# Nanobody design against an ArsR/SmtB family transcription factor

The target was a metalloregulator ArsR/SmtB family transcription factor from Oscillibacter sp.

Target sequence: MIEQRQELNRVAGYFKVLSDCSRIRILTLLLNDEYCVNDLAACLGMSKSAVSHQLRILRSECLVKSHRVGKQVFYSISDTYVQETLTAGKKHILRYFGGGSNRNE

Starting nanobody, numbered sequentially along the chain: EVQLVESGGGLVQPGGSLRLSCAASGYTDGIKIMGWYRQAPGKGREFVAAIISRGTTVYADSVKGRFTISRDNSKNTVYLQMNSLRAEDTAVYYCAAWDRFRDYEEYWGQGTQVTVSS

Predicted starting complex, target first:
Amino acid sequence: MIEQRQELNRVAGYFKVLSDCSRIRILTLLLNDEYCVNDLAACLGMSKSAVSHQLRILRSECLVKSHRVGKQVFYSISDTYVQETLTAGKKHILRYFGGGSNRNE
Amino acid sequence: EVQLVESGGGLVQPGGSLRLSCAASGYTDGIKIMGWYRQAPGKGREFVAAIISRGTTVYADSVKGRFTISRDNSKNTVYLQMNSLRAEDTAVYYCAAWDRFRDYEEYWGQGTQVTVSS
């Protein structure tokens, strides 16, 4: 009861962090490869400081992780569950808001 | 598990060139970054270069402009083209890779000797 409620609150926090367009754009790039802050900023048209800020938020919920190679730090999604969650969300949106015959009308 | 196999080392004169290769095999889905480190006798292991599957490269200052890292994603193979070699480049060169799905677990090759001598 109390443990289940605490678990649900953590799950809600996880989805709250996912509910931002800038963070979804970052995560979408990280599904396919690893990126440093400079490359994320360039690809997304964001400042380095804005990307760093979003990465700190994403890291706080264990959505991304990083490692150092030489003098550079690279980011990736934390695990395949993050990948599965984003993929499921995209499939849902395409089903209901895509340009195909499966639209709700 | 991932296995790394290096090749291409040897003896070369100063100013010469060598090309190293490293092939990765096994469960490589989480391997997006591969690279090279080197270790000279009596010294610690030193970063040389790394490349991401999408092509971004990182070089140590000591090799920038002389070494070029590249990769063939279809073969899971990285190459290190070493030009303008100097005596201080003499070392055992190790291929390295990181598995992002296993908390960046490190994989290392056996090493290949590069000797730059007159």
């Amino acid at each position: 009861m109390i443990e289940q409620r605490q678990e649900l609150n953590r799950v809600a926090g996880y989805f709250k962090v996912l509910s931002d367009c800038s963070r979804i754009r970052i995560l979408t790039l990280l599904l396919n490869d690893e990126y440093c802050v400079n490359d994320l900023a360039a690809c997304l048209g964001m400042s380095k400081s804005a990307v760093s800020h979003q990465l700190r938020i994403l890291r706080s919920e264990c959505l991304v992780k990083s490692h150092r190679v030489g003098k550079q730090v690279f980011y990736s999604i934390s695990d395949t569950y993050v990948q599965e969650t984003l993929t499921a969300g995209k499939k849902h949106i395409l089903r209901y808001f895509g340009g195909g015959s499966n639209r709700n009308e | 598990e991932v296995q790394l196999v290096e090749s291409g080392g040897g003896l070369v004169q100063p100013g010469g060139s060598l090309r190293l290769s490293c092939a990765a095999s096994g469960y490589t889905d989480g391997i997006k970054i591969m690279g090279w480190y080197r270790q000279a006798p009596g010294k610690g292991r030193e970063f040389v270069a790394a490349i991401i599957s999408r092509g971004t490269t990182v070089y140590a200052d000591s090799v920038k402009g002389r070494f070029t890292i590249s990769r063939d994603n279809s073969k899971n193979t990285v190459y290190l083209q070493m030009n303008s070699l100097r005596a201080e480049d003499t070392a055992v060169y190790y291929c390295a890779a990181w598995d992002r799905f296993r908390d960046y677990e490190e994989y290392w090759g056996q090493g290949t000797q590069v000797t730059v001598s007159s």

All structures and outcomes described here came from model predictions, and none was measured in an experiment.

## 1. W98I and D103S

The W98I/D103S mutant scored below its parent, the starting design. In the binder's CDR3, W98 had rested against target H67 and V69, while D103 had only grazed target K65. The mutant could not be placed reliably on the target. Loss of the broad indole surface was the likelier cause, although neither mutation was tested alone.

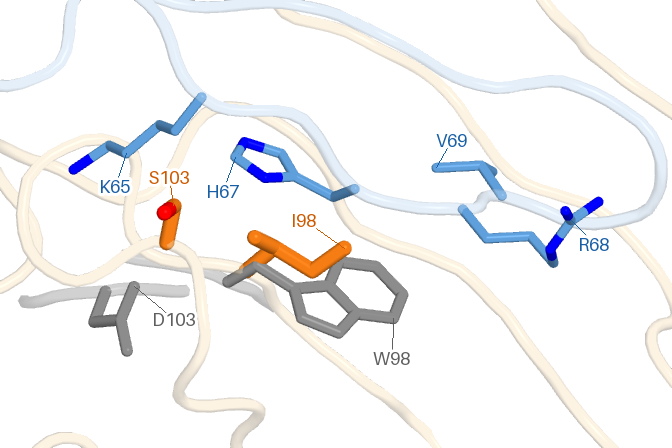
W98I and D103S near target K65, H67 and V69, with old side chains in gray, new ones in orange and target residues in blue. Only one of the repeated predictions is pictured each time, with dashes for its possible hydrogen bonds; the text counts only contacts that most of the models share.

## 2. R100S

R100S was predicted to impair binding. The CDR3 arginine had hydrogen-bonded to the backbone of target L30 and L31 and lain against E34 and S76, while its own backbone bonded to target K65. No dependable pose emerged for the mutant, but serine was probably too short to reach those helix residues.

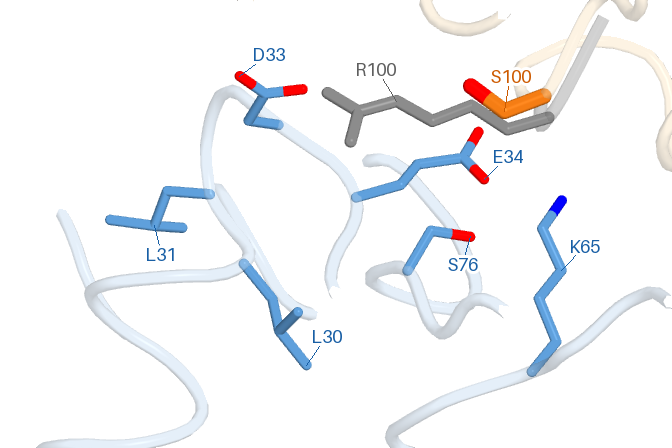
R100S with target L30, L31, E34, K65 and S76.

## 3. F101V

Predicted affinity was lower with F101V. In the parent, F101 of CDR3 covered target I77, D79 and T80. The new contacts were uncertain, though a small, branched valine would be expected to cover less of this patch than an aromatic ring.

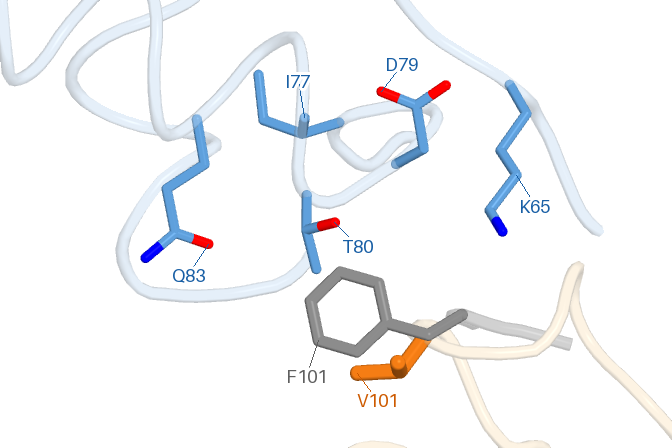
F101V beside target I77, D79 and T80.

## 4. I52R and D103E

Together, I52R and D103E scored far below the parent. Binder I52, in CDR2, had made a hydrophobic contact with target F74, and binder D103 had been at the fringe of target K65. The modelled complex was unreliable. A long, charged arginine may have fitted poorly beside F74, but its effect could not be separated from that of D103E.

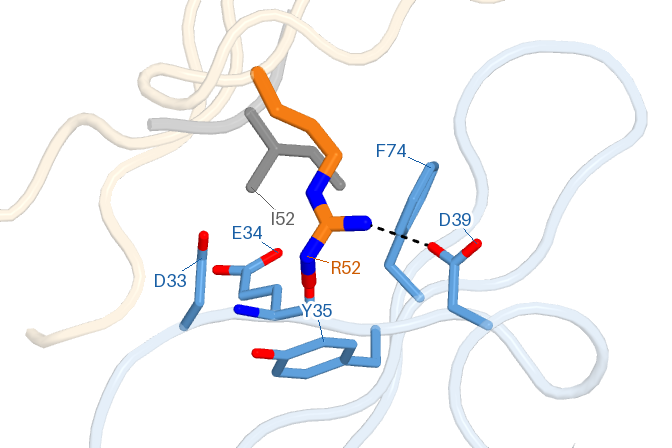
I52R among target D33, E34, Y35, D39 and F74.

## 5. I52L and S53I

The CDR2 pair I52L and S53I lowered predicted affinity. Binder I52 had touched target F74, and binder S53 had hydrogen-bonded to target D33. With no trustworthy pose, one plausible reading was that isoleucine put a nonpolar group beside the carboxylate of D33. The different branching of leucine may also have mattered.

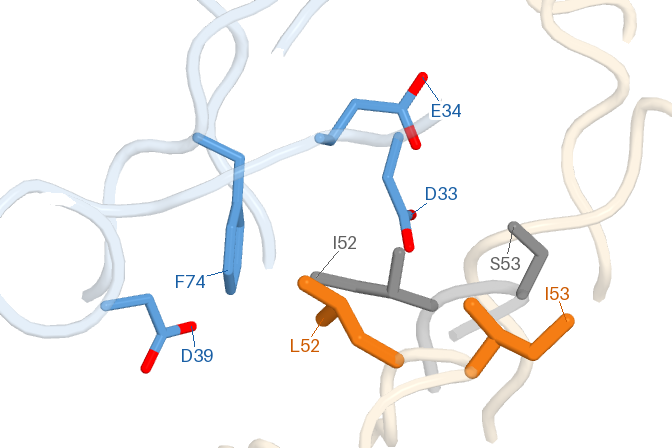
I52L and S53I with target D33, E34 and F74.

## 6. S53P and R100F

S53P with R100F was predicted to impair binding severely. The binder gave up both the serine that bonded to target D33 and the arginine that bonded to the backbone of target L30 and L31, and its placement became uncertain. Neither new side chain could donate a hydrogen bond, and proline may also have strained CDR2.

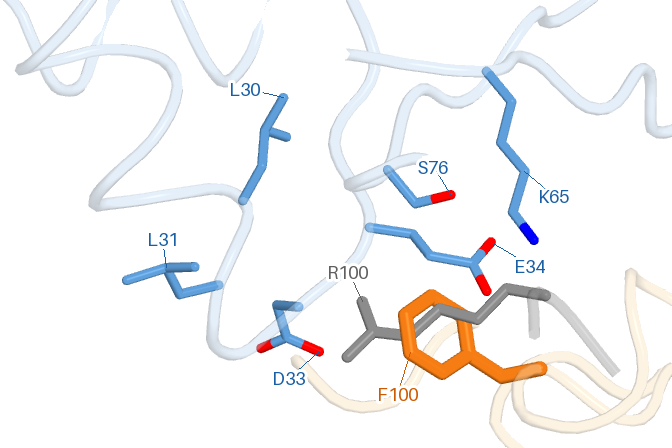
R100F near target L30, L31, E34 and S76.

## 7. T56N and F101I

The mutant carrying T56N and F101I scored below the parent. T56 in CDR2 had hydrogen-bonded to target D39, and binder F101 had lain over target I77, D79 and T80. New contacts could not be assigned. The result resembled that of F101V, another branched aliphatic replacement, although T56N may have shared the blame.

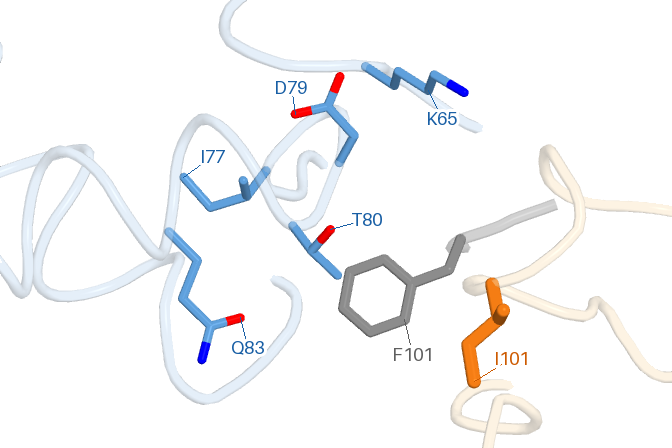
F101I next to target I77, D79 and T80.

## 8. K32E and F101L

Predicted affinity was much lower with K32E and F101L. K32 in CDR1 had sat against target E34, and binder F101 against the patch around target I77. The pose was unresolved, but a glutamate close to target D33 and E34 would be expected to repel them, perhaps compounding the loss of the aromatic ring.

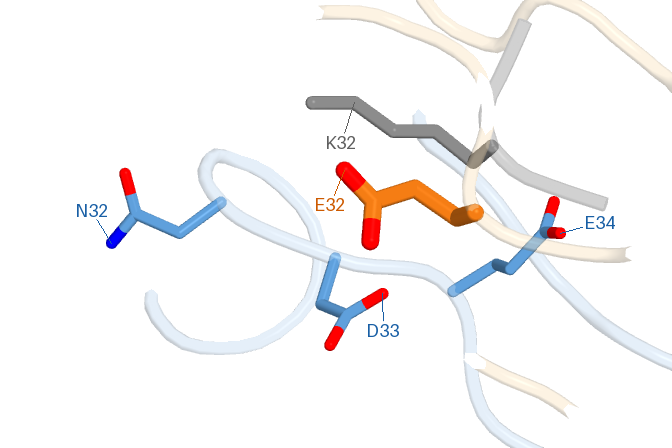
K32E with target N32, D33 and E34.

## 9. I52L and F101G

Combining I52L with F101G was predicted to weaken binding. The mutations reshaped the side chain facing target F74 and removed the one covering target I77, D79 and T80. No reliable complex was obtained. Glycine may have left that patch bare and loosened CDR3, but a cost from I52L could not be excluded.

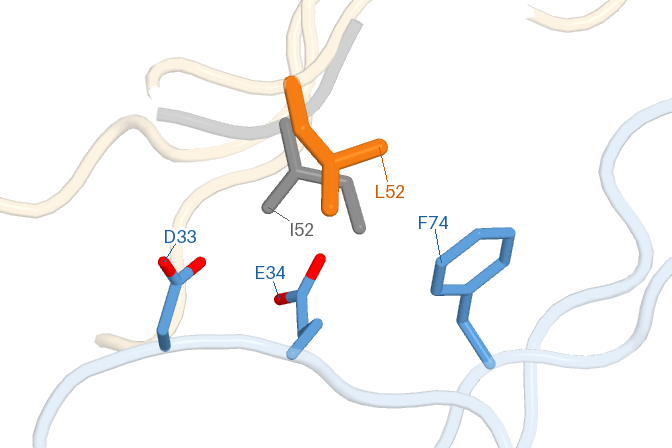
I52L beside target D33, E34 and F74.

## 10. T56G and Y104W

T56G plus Y104W scored below the parent, still the starting design. Binder T56 had bonded to target D39. Y104 in CDR3 had contacted target E34, K65, S66 and H67 and hydrogen-bonded to S76. The mutant's geometry was uncertain, so the missing threonine hydroxyl, the bulk of tryptophan or both could have been responsible.

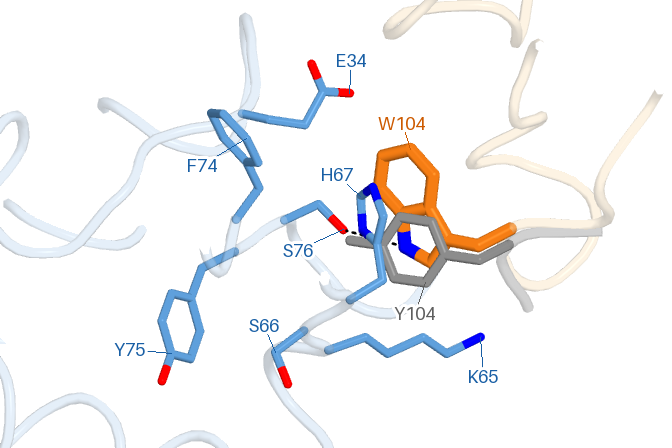
Y104W among target E34, K65, S66, H67 and S76.

## 11. Y104F

Y104F scored far above the parent and was carried forward. The phenylalanine still lay against target K65, S66 and H67 and touched S76, but the hydrogen bond to S76 and the contact with E34 were gone. Binder R100 now bonded to target S76, while binder K32 gained a hydrogen bond to the backbone of target N32 and a contact with D33.

Only a hydroxyl had been removed, which suggested that it cost more than its hydrogen bond returned. It may have been awkward to bury, or it may have kept binder R100 from a better arrangement.

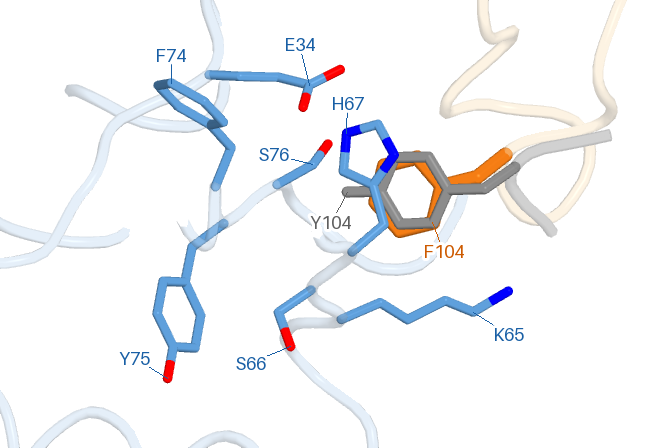
Y104F among target E34, K65, S66, H67 and S76.

## 12. S53R

On the Y104F parent, S53R sharply lowered predicted affinity. The serine had hydrogen-bonded to target D33, and the mutant gave no dependable pose. Arginine would ordinarily complement an aspartate, so the contacts did not explain the drop. The long side chain may have been hard to accommodate in CDR2 as the loop then stood.

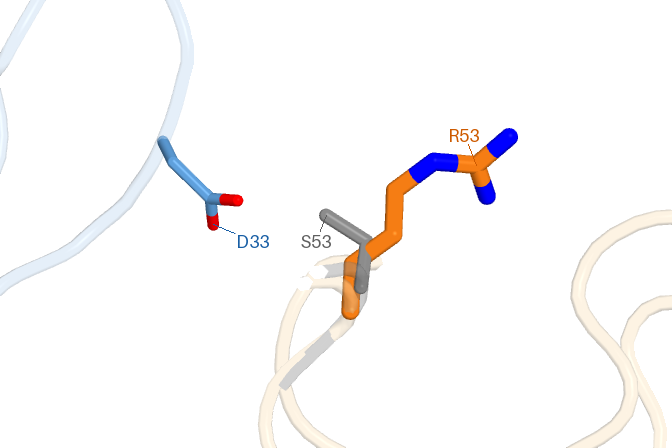
S53R beside target D33.

## 13. R54N

R54N was predicted to impair binding. R54 in CDR2 had formed a salt bridge with target D39, lain along Y35 and hydrogen-bonded to the backbone of E34. Asparagine kept only the contact with target D33 and the hydrogen bond from the binder backbone to that residue. It apparently lacked the reach and charge to engage the rest of this acidic surface.

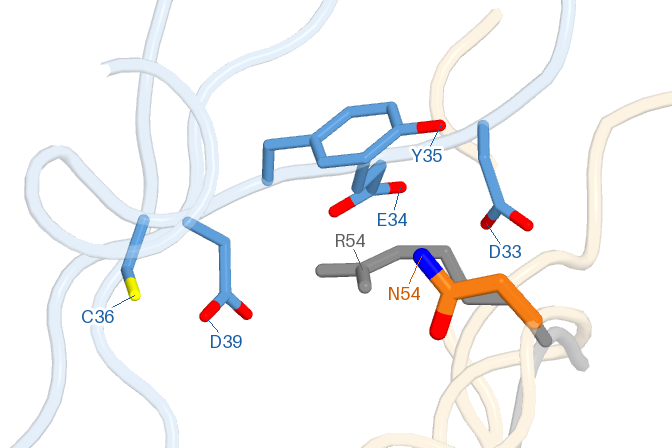
R54N with target D33, E34, Y35 and D39.

## 14. S53W and R100Y

The S53W/R100Y mutant scored far below the parent. Binder S53 had bonded to target D33, and binder R100 to target S76 and the backbone of L30, L31 and D33. The aromatic replacements could not be positioned with confidence. Tyrosine was unlikely to reproduce the spread of hydrogen bonds made by a guanidinium group, though tryptophan may have added its own penalty.

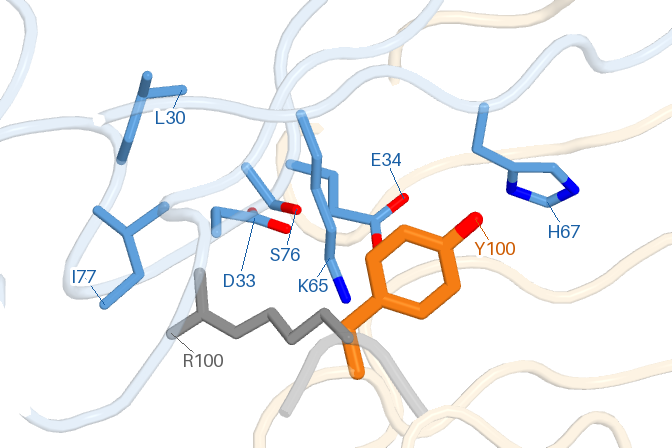
R100Y near target L30, D33, E34 and S76.

## 15. I52S and F101W

I52S with F101W was predicted to improve binding, and both mutations were kept. Binder W101 touched target I77, D79 and T80, whereas F101 in this parent had reached only I77 and T80. Binder S52 retained little contact with target F74, but binder T56 now met that ring. Binder R54 lost its bond to the backbone of target E34.

Wider coverage by tryptophan would fit the poor showing of smaller residues at position 101. Serine may also have freed space in CDR2, however, and neither mutation could be credited alone.

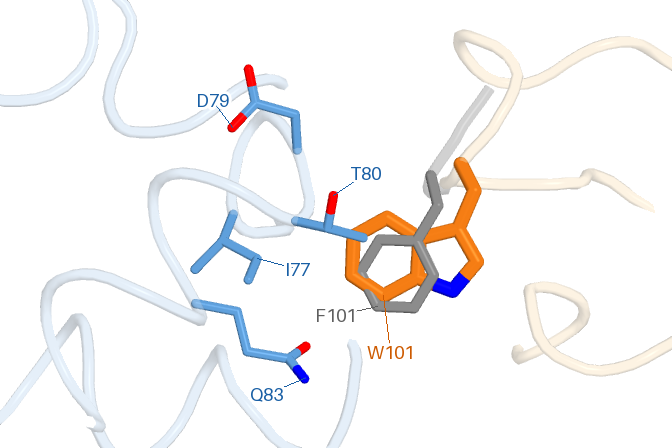
F101W with target I77, D79, T80 and Q83.

## 16. I33V and S53R

Predicted affinity was higher with I33V and S53R, and this mutant became the parent. V33 in CDR1 kept the isoleucine's contacts with target E34, V69 and F74. Binder R53 hydrogen-bonded to target D33 through its own backbone, replacing the bond made by serine.

These contacts did not account for the gain. S53R had scored very poorly in mutant 12, so its effect appeared to depend on its surroundings. The smaller residues now at binder positions 52 and 33 may have let the loop accommodate an arginine near the acidic surface.

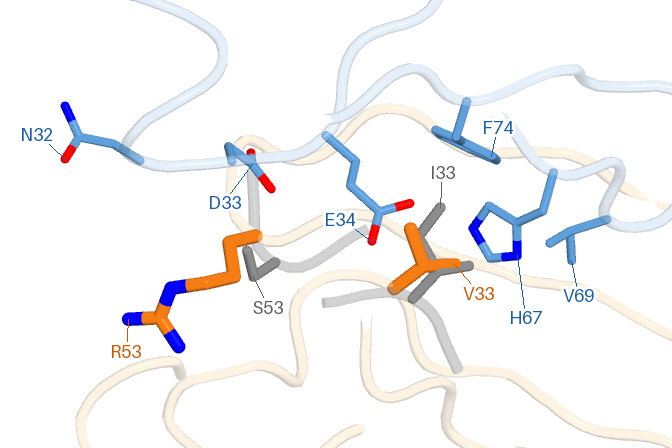
I33V and S53R with target D33, E34, V69 and F74.

## 17. S52N

S52N scored above the parent and was retained. The serine had only brushed target D33, E34 and F74. Asparagine settled against D33 and F74 and hydrogen-bonded to the backbone of E34. Binder R53 also gained contact with target D33, while binder T56 lost its contact with target F74. A medium-sized amide seemed to suit the site, filling space while pairing with the target's main chain.

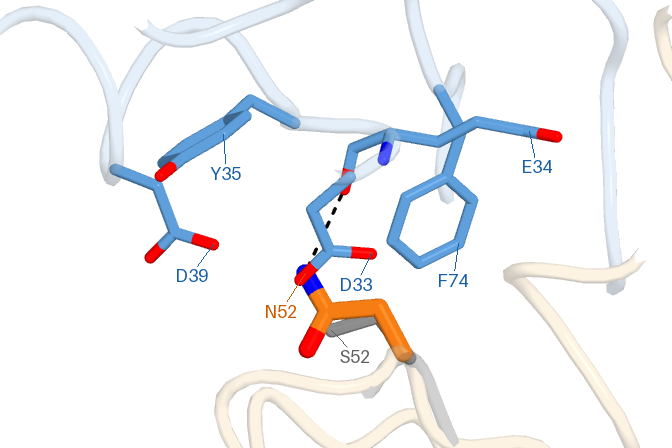
S52N among target D33, E34, Y35 and F74.

## 18. V33I

The reversion V33I left predicted affinity about the same, and the parent was kept. Both side chains touched target E34, V69 and F74. Binder N52 lost contact with target F74, and binder K64 came close to the like-charged target K71, without an evident net cost. This hinted that the gain in mutant 16 owed more to S53R than to I33V, although position 52 had changed in between.

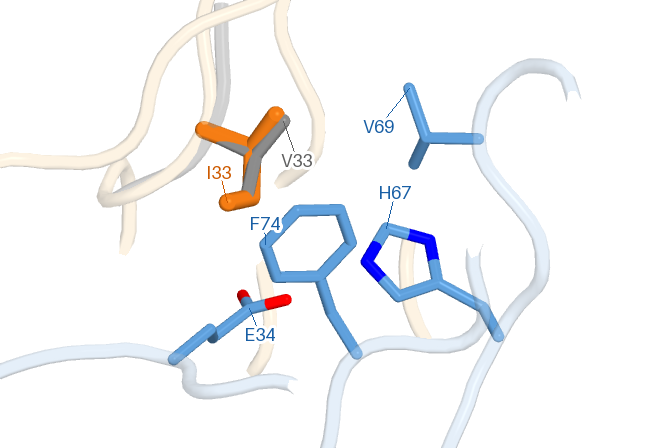
V33I with target E34, H67, V69 and F74.

## Final design

Mutant 17 was the best design overall. It carried I33V, I52N, S53R, F101W and Y104F, scored far above the starting nanobody and had a confidently predicted interface.

Final sequence: EVQLVESGGGLVQPGGSLRLSCAASGYTDGIKVMGWYRQAPGKGREFVAAINRRGTTVYADSVKGRFTISRDNSKNTVYLQMNSLRAEDTAVYYCAAWDRWRDFEEYWGQGTQVTVSS

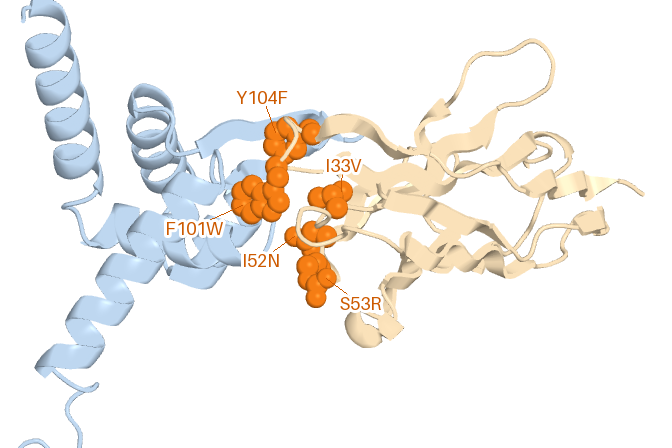
The final complex, with the target in pale blue, the binder in pale orange and side chains that differ from the start as orange spheres.

## What the predictions favored

In CDR3, the predictions favored arginine at 100 to reach the backbone of target L30 and L31, a large aromatic at 101 over target I77, D79 and T80, and phenylalanine at 104 against target K65 to H67. Omitting the hydroxyl at 104 gave the clearest single gain. Binder W98 stayed against target H67 and V69, and binder D103 ended in a salt bridge with target K65, though neither was varied alone.

Around the target's acidic D33, E34 and D39, the preferred binder residues were polar or basic: K32, N52, R53, R54 and T56. Single mutations supported N52 and R54, whereas R53 was favored only alongside smaller neighbors and W101. Binder position 33 accepted valine or isoleucine. The framework contacts, F47 with target V69 and G70, V58 with target Q72 and D61 with target K71, went untested.

The predictions argued against replacing binder R100, shrinking the aromatic at 101 or exchanging R54 for a short, neutral residue. On weaker evidence from double mutants, they also disfavored an acid at 32, arginine or leucine at 52, nonpolar residues at 53 and tryptophan at 104.